Antibody Fv designs against ribosomal protein L7AE

The starting design is an antibody Fv set against the large-subunit ribosomal protein L7AE from Bacillota. Its heavy chain (HC) sits over loops and an adjoining strand, while its light chain (LC) lies along that strand and a neighboring helix. Every structure and every effect on binding described here is computed from a modelled interface, not measured.

Target sequence: MERLRSSKKRIIGLKQTLKAIKNGTVNIVYLANDADEPIKNSILEECRGKDIEIVQIDTMKKLGEACGIDVNASCASILKG

Starting design: VH: QVQLQQSGPGLVKPSGTLSLTCAVSGASISSGFMWSWVRQSPGRGLEWIGGIYHDGSAYYSPSLKSRVTMSVDQPKNQFSLHLTSVTAADTAVYYCARLLLPNDYWGQGTLVTVSS VL: DIQLTQSPSSLSVSVGDRVTITCRASQAVGFLLAWYQQKPGKAPKLLLYAGSILQSGVPSRFSGSGSGTDFTLTISSLQPEDFATYYCQHNDDYKFFGGGTKVEIK

Here is the predicted structure of the unmutated complex.
Amino acid sequence: MERLRSSKKRIIGLKQTLKAIKNGTVNIVYLANDADEPIKNSILEECRGKDIEIVQIDTMKKLGEACGIDVNASCASILKG
Amino acid sequence: QVQLQQSGPGLVKPSGTLSLTCAVSGASISSGFMWSWVRQSPGRGLEWIGGIYHDGSAYYSPSLKSRVTMSVDQPKNQFSLHLTSVTAADTAVYYCARLLLPNDYWGQGTLVTVSS
Amino acid sequence: DIQLTQSPSSLSVSVGDRVTITCRASQAVGFLLAWYQQKPGKAPKLLLYAGSILQSGVPSRFSGSGSGTDFTLTISSLQPEDFATYYCQHNDDYKFFGGGTKVEIK
């Protein structure tokens, strides 16, 4: 979680995160435990076979807070390098 | 084809320090993933000891935290385990691992015996 | 700290039996729960991750279910190569293992 809080290269939300996974521009994905199952399954499937760390966060509220936004977030990531 | 190759002595005297090194090939230690040590006492279960990132940030099992340190040698693409004040209870097979699921990798295992 | 309690600790079963192993977490761990198989003298082998997703090359007779605190590994029809010890693992910043379940031939 601390890496996400301190990053200047955050990606937030399902669409942007899936795109970054597909493009190989991230190696870590944060995923809220209380996100809808279709969202979690989409992320997990896109990560299959790739060297990507998946970090579970308790709630979408906590993930949003870690991203520095006033709304819930289902998933987020950090751009490589 | 990521490979983890362990090295270190298989015998340590009581009250001594257990030291193991894991050499990584096929991947960079600086990839941003956690590098872990896991042990298994004879006839018993797996115990995660801790893990370290390339920047030196480490997470240690609470039960071992007071006796364990880990380090990374980025130029050599290696990471190491140090467990102090060992007793017979620390006799185990020790594995290094990258526990990045589903793409986990494990070292070959090293039996370390703590005996006089 | 999250503790993972597997039950049973051991099973004595025959080829063809349906095997069910449970893993209970002391706190909700969500969906990042893995299952490993380990045979003597070998490193653990990942079977399932994220509670229910089969690792590549793992036979479909293995299945997983559950979320939160209660997770189950099922082998629908045990084969001779399935005699092993099975571990659940919560794979977060701390990568704690359950105590293991030894599946033995009756």

Numbering runs sequentially along each chain, not by an antibody scheme. Binder residues carry HC or LC, and unprefixed residues belong to the target. On the heavy side, HC F33 rests on N27, D51, I52 and E53, and HC R98 forms a salt bridge with D51. On the light side, LC F31 and LC L32 meet the strand around Q56, and LC A50 and LC I53 cover L44 on the helix. Each candidate is built on, and compared with, the best design so far, called the parent sequence.

The first candidate combines HC Y53W, at a tyrosine hydrogen-bonded to E53, with LC I53R, at an isoleucine resting on L44. It outperforms the starting design in silico and becomes the parent sequence. The tryptophan finds no steady contact, while the arginine keeps L44 and adds a salt bridge to E45. That charge pair may help in this setting, though it also brings the arginine near the like-charged R48.

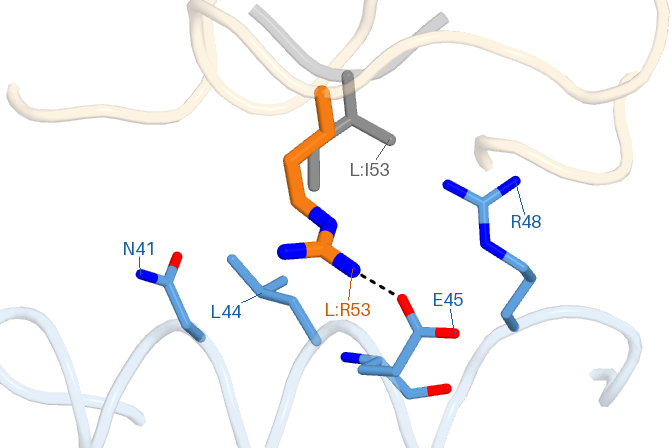
LC I53R beside L44, E45 and R48, with the old side chain gray, the new one orange and target residues blue. These views use one predicted model apiece and draw its polar contacts as dashes; the text goes by what most predictions agree on, which may be fewer bonds.

HC S31H and LC G30S alter two residues at the rim: the serine grazes N27, and the glycine grazes N33 and Q56. The pair is expected to reduce affinity sharply and is dropped. No reliable complex emerges, which such faint contacts do little to explain. One possibility is that CDR-L1 needs the backbone freedom of glycine.

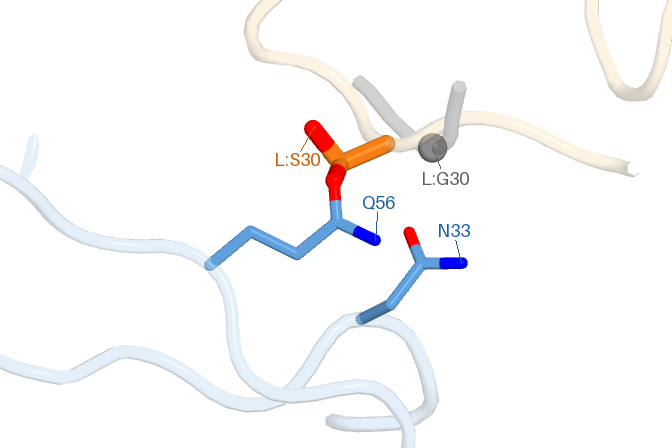
LC G30S near N33 and Q56.

HC P102V replaces a CDR-H3 proline with no steady target contact, and LC L32R replaces a leucine that lies against Q56 and hydrogen-bonds to it through its backbone. This candidate is expected to enhance affinity, and both edits are carried forward. The valine meets C47 and makes a backbone-to-backbone hydrogen bond with G49. The arginine forms a salt bridge with E53 and bonds to the I54 backbone. Unlike proline, valine has a backbone NH to donate, which plausibly helps CDR-H3 engage the target loop, but the edits cannot be credited separately.

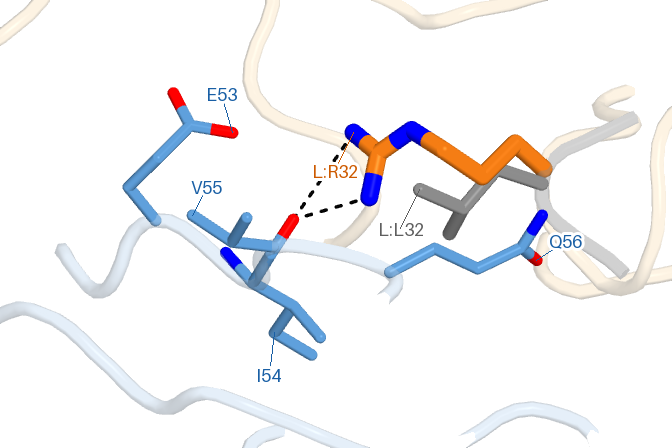
LC L32R along E53, I54, V55 and Q56.

HC N103Y changes an asparagine that touches K50 and hydrogen-bonds to D51 and the G49 backbone, while LC G30Y changes the glycine near N33 and Q56. In silico the result underperforms badly, so the parent sequence stands. The model cannot place this Fv with confidence. A large ring probably cannot reproduce the short amide's bonds, and the loss of the glycine is again a suspect.

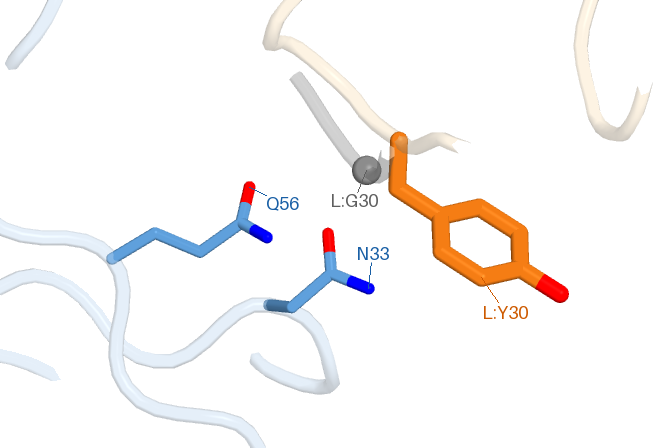
LC G30Y near N33 and Q56, overlaid on the earlier design's pose.

Within CDR-H3, HC L100F and HC L101V replace leucines that lie against D51 and I52, and against I54, respectively. Predicted affinity falls steeply and neither edit is kept. There is no trustworthy pose to inspect. Both replacements are still hydrophobic, which suggests that side-chain shape matters here.

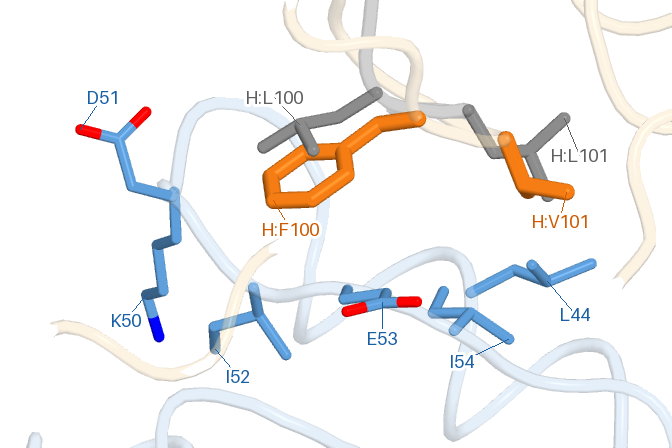
HC L100F and HC L101V near D51, I52, E53 and I54.

LC A50I enlarges an alanine that sits on L44, and LC S56A changes a serine that only brushes R48. The candidate underperforms the parent sequence by a wide margin in silico and is set aside. The isoleucine keeps L44 and reaches Q56, but HC L100 leaves D51 and I52, and HC V102 leaves C47. The Fv seems to shift, gaining light-chain contacts at the expense of CDR-H3.

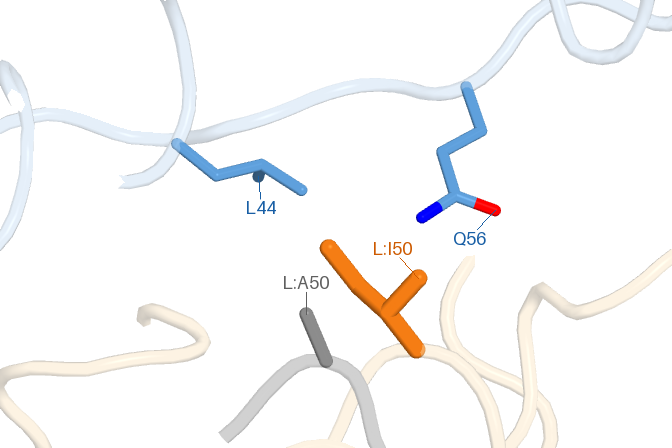
LC A50I with L44 and Q56.

HC F33T removes the ring spanning N27, D51, I52 and E53, and LC R53K replaces the arginine that touches L44 and pairs with E45. A large loss of affinity is expected, and the parent sequence stays. The threonine scarcely reaches E53, the lysine turns to N41, and HC N103 loses its bond to D51. Losing the broad aromatic surface likely loosens the heavy chain, although the lysine may contribute.

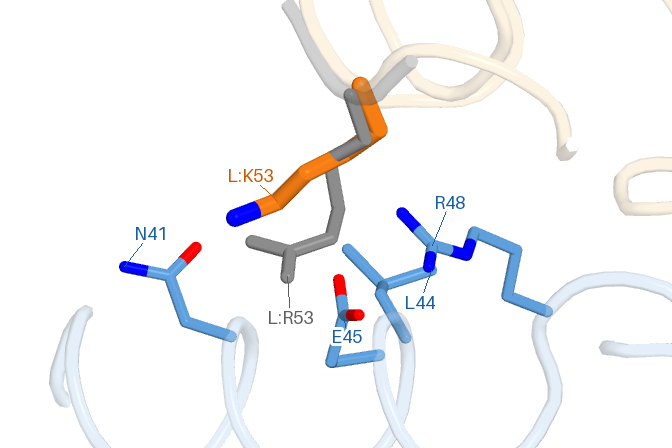
LC R53K among N41, L44, E45 and R48.

LC F31N replaces a phenylalanine that lies on L31, I54 and Q56, and LC A50M lengthens the alanine on L44. Together they underperform heavily in silico and are discarded. No dependable binding geometry is found. A small polar amide is probably a poor cover for this largely hydrophobic patch, and the methionine may disturb the fit further.

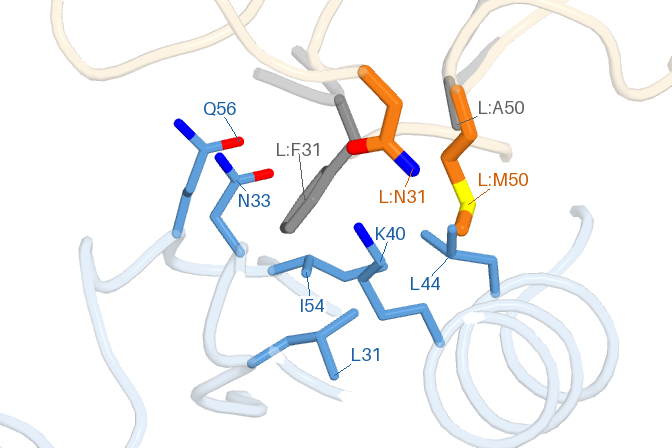
LC F31N and LC A50M near L31, L44, I54 and Q56, overlaid on the earlier design's pose.

HC V102Y changes the valine contacting C47 and G49, and LC F31H changes the phenylalanine on L31, I54 and Q56. This pair is expected to reduce affinity greatly and goes no further. Its placement on the target is uncertain. Tyrosine may be too large so close to the target loop, while histidine keeps a ring but gives up hydrophobic character.

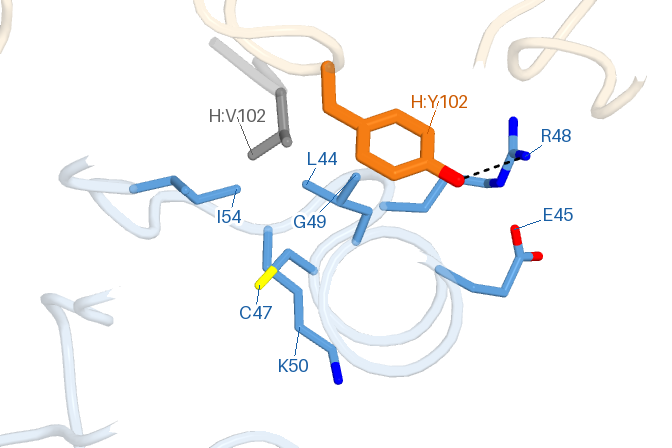
HC V102Y near C47, R48, G49 and K50.

HC R98S shortens the arginine paired with D51, and LC Q55H replaces a glutamine in marginal contact with R48 and G49. The candidate falls far short of the parent sequence in silico and is rejected. The model settles on no convincing complex. Serine has neither the reach nor the charge to pair with D51, making the lost salt bridge the likelier cause.

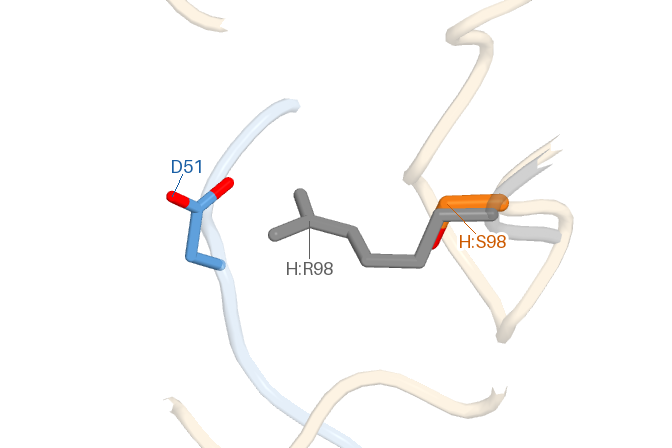
HC R98S and D51, overlaid on the earlier design's pose.

HC W53Y and LC R53I restore the starting residues, replacing a tryptophan without steady contact and the arginine that meets L44 and E45. The candidate outperforms the parent sequence in silico and takes its place. The tyrosine makes no steady contact either, the isoleucine rests on L44 and E45, and framework residue LC Y49 gains a bond to the R48 backbone. Removing a positive charge beside R48 may help. Since the opposite swap was favored earlier, the value of this pair appears to depend on the rest of the interface.

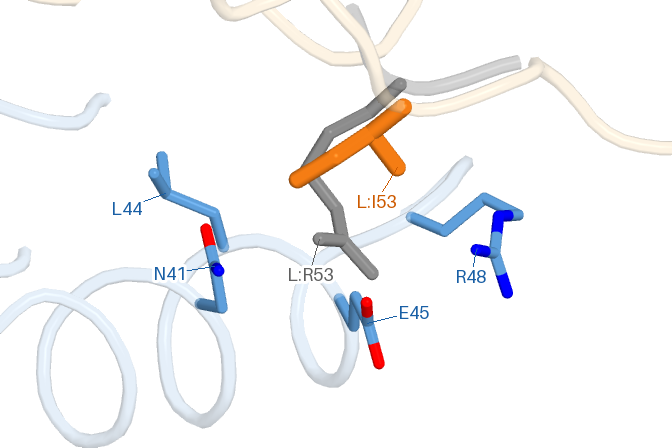
LC R53I beside L44, E45 and R48.

LC R32S shortens the arginine that engages E53, I54 and Q56, and LC I53V trims the isoleucine on L44 and E45. Expected affinity is essentially unchanged, so the parent sequence is retained. The serine hydrogen-bonds to Q56, the valine touches only E45, and LC F31 picks up N33 and K40. These new contacts may offset the missing salt bridge.

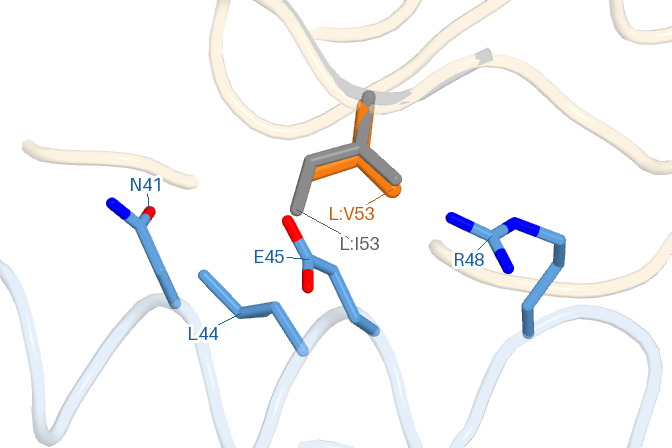
LC I53V near L44 and E45.

HC S31D changes a serine whose backbone bonds to N27, and LC F31I changes the phenylalanine spread across L31, L44, I54 and Q56. The two sequences perform about equally in silico, and the edits are not adopted. The aspartate only grazes N27, while the isoleucine keeps L44 and Q56. Set beside the asparagine and histidine candidates, this suggests that hydrophobicity matters more than a ring at LC 31.

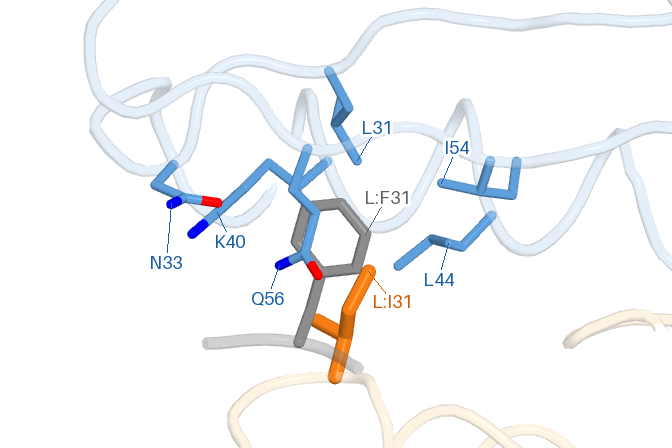
LC F31I near L31, L44, I54 and Q56.

HC L100V shortens the leucine on D51 and E53, and LC A50S adds a hydroxyl to the alanine on L44. The candidate is expected to reduce affinity severely and is dropped. No credible pose results. Valine may lack the leucine's fit, or a hydroxyl may sit poorly against L44; either change could be responsible.

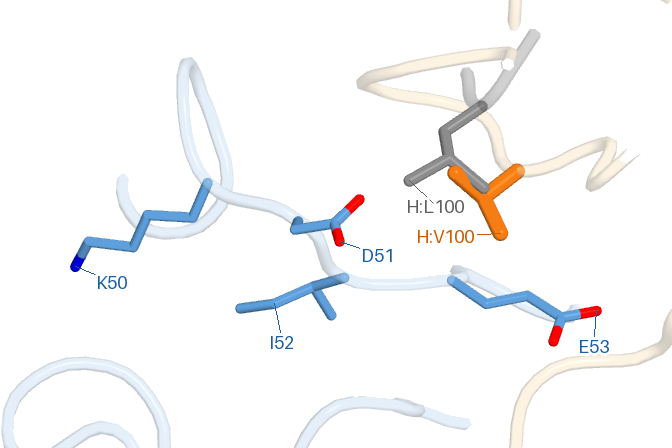
HC L100V near D51, I52 and E53.

LC R32L returns the arginine at E53, I54 and Q56 to leucine, and LC L54V changes a residue whose backbone bonds to R48. The candidate draws level with the parent sequence in silico and does not replace it. The leucine touches only Q56, and the valine preserves the backbone bond. With little apparent cost for removing the arginine, the earlier gain more likely comes from HC P102V.

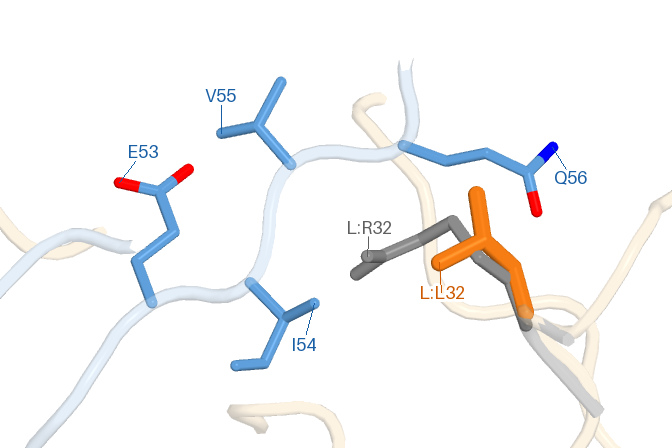
LC R32L along E53, I54, V55 and Q56.

LC R32M replaces the arginine paired with E53, and LC Y49V replaces the tyrosine that rests on L44 and R48 and bonds to their backbones. No appreciable change in affinity is expected, and the parent sequence holds. The methionine lies on I54 and Q56, while the valine has no steady contact. HC L101 meets I54 and LC V29 bonds to Q56, which may compensate.

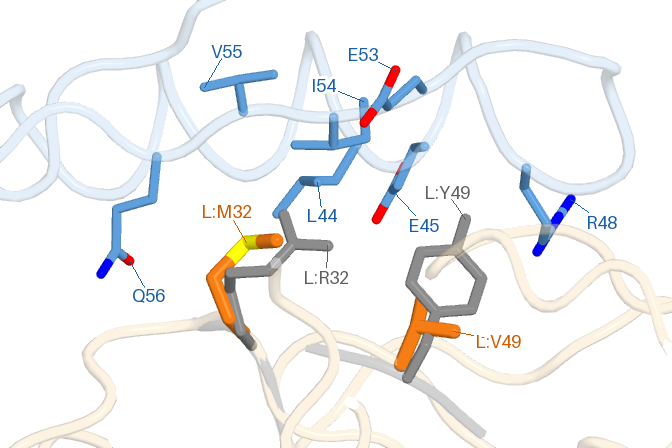
LC R32M and LC Y49V with L44, R48, E53, I54 and Q56.

HC L100R puts a charge in place of the leucine on D51 and E53, and HC V102L lengthens the valine at C47 and G49. This candidate underperforms markedly in silico and is not kept. The complex cannot be modelled reliably. Although acidic residues are nearby, CDR-H3 seems to depend on a close fit that one or both larger side chains upset.

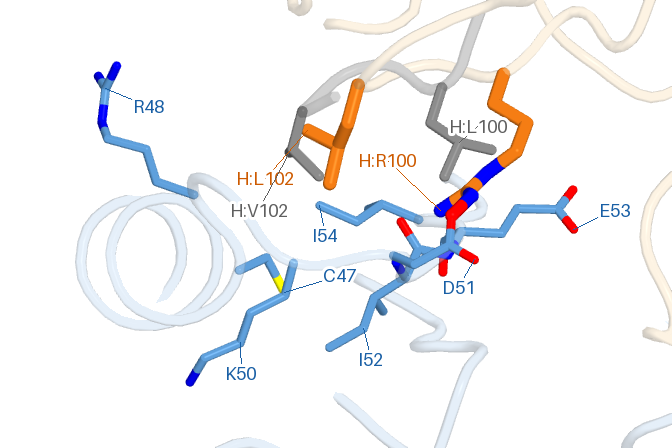
HC L100R and HC V102L near C47, D51, I52 and E53.

The best design overall is the one produced by HC W53Y and LC R53I. It differs from the start only by HC P102V and LC L32R, yet it far outperforms the start in silico, with a confidently predicted interface.

Final design: VH: QVQLQQSGPGLVKPSGTLSLTCAVSGASISSGFMWSWVRQSPGRGLEWIGGIYHDGSAYYSPSLKSRVTMSVDQPKNQFSLHLTSVTAADTAVYYCARLLLVNDYWGQGTLVTVSS VL: DIQLTQSPSSLSVSVGDRVTITCRASQAVGFRLAWYQQKPGKAPKLLLYAGSILQSGVPSRFSGSGSGTDFTLTISSLQPEDFATYYCQHNDDYKFFGGGTKVEIK

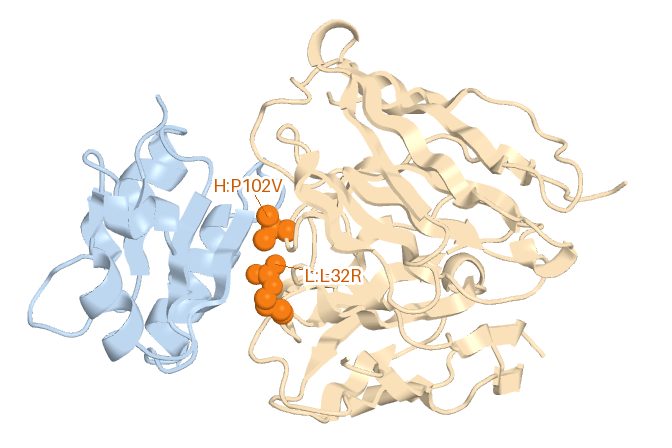
The final complex, with the target pale blue, the binder pale orange and side chains that differ from the start as orange spheres.

The predictions favor a closely fitted heavy chain over the target segment from C47 to E53. That means a broad aromatic at HC F33, a positive charge at HC R98 for D51, leucines at HC L100 and HC L101, a compact valine at HC V102 with its backbone free to bond to G49, and a short amide at HC N103. On the light chain they favor a hydrophobic residue at LC 31, alanine at LC 50 against L44, and glycine at LC 30. LC 32 accepts arginine, serine, leucine or methionine, and the salt bridges to E53 and E45 both look optional.

The changes to avoid are resizing the CDR-H3 side chains, removing the HC F33 ring or the charge facing D51, making LC 31 polar, and replacing LC G30 or LC A50. Because every edit was tested with a partner, these predicted preferences are firmest where separate candidates agree: HC 100, HC 102, LC 30, LC 31, LC 32 and LC 50.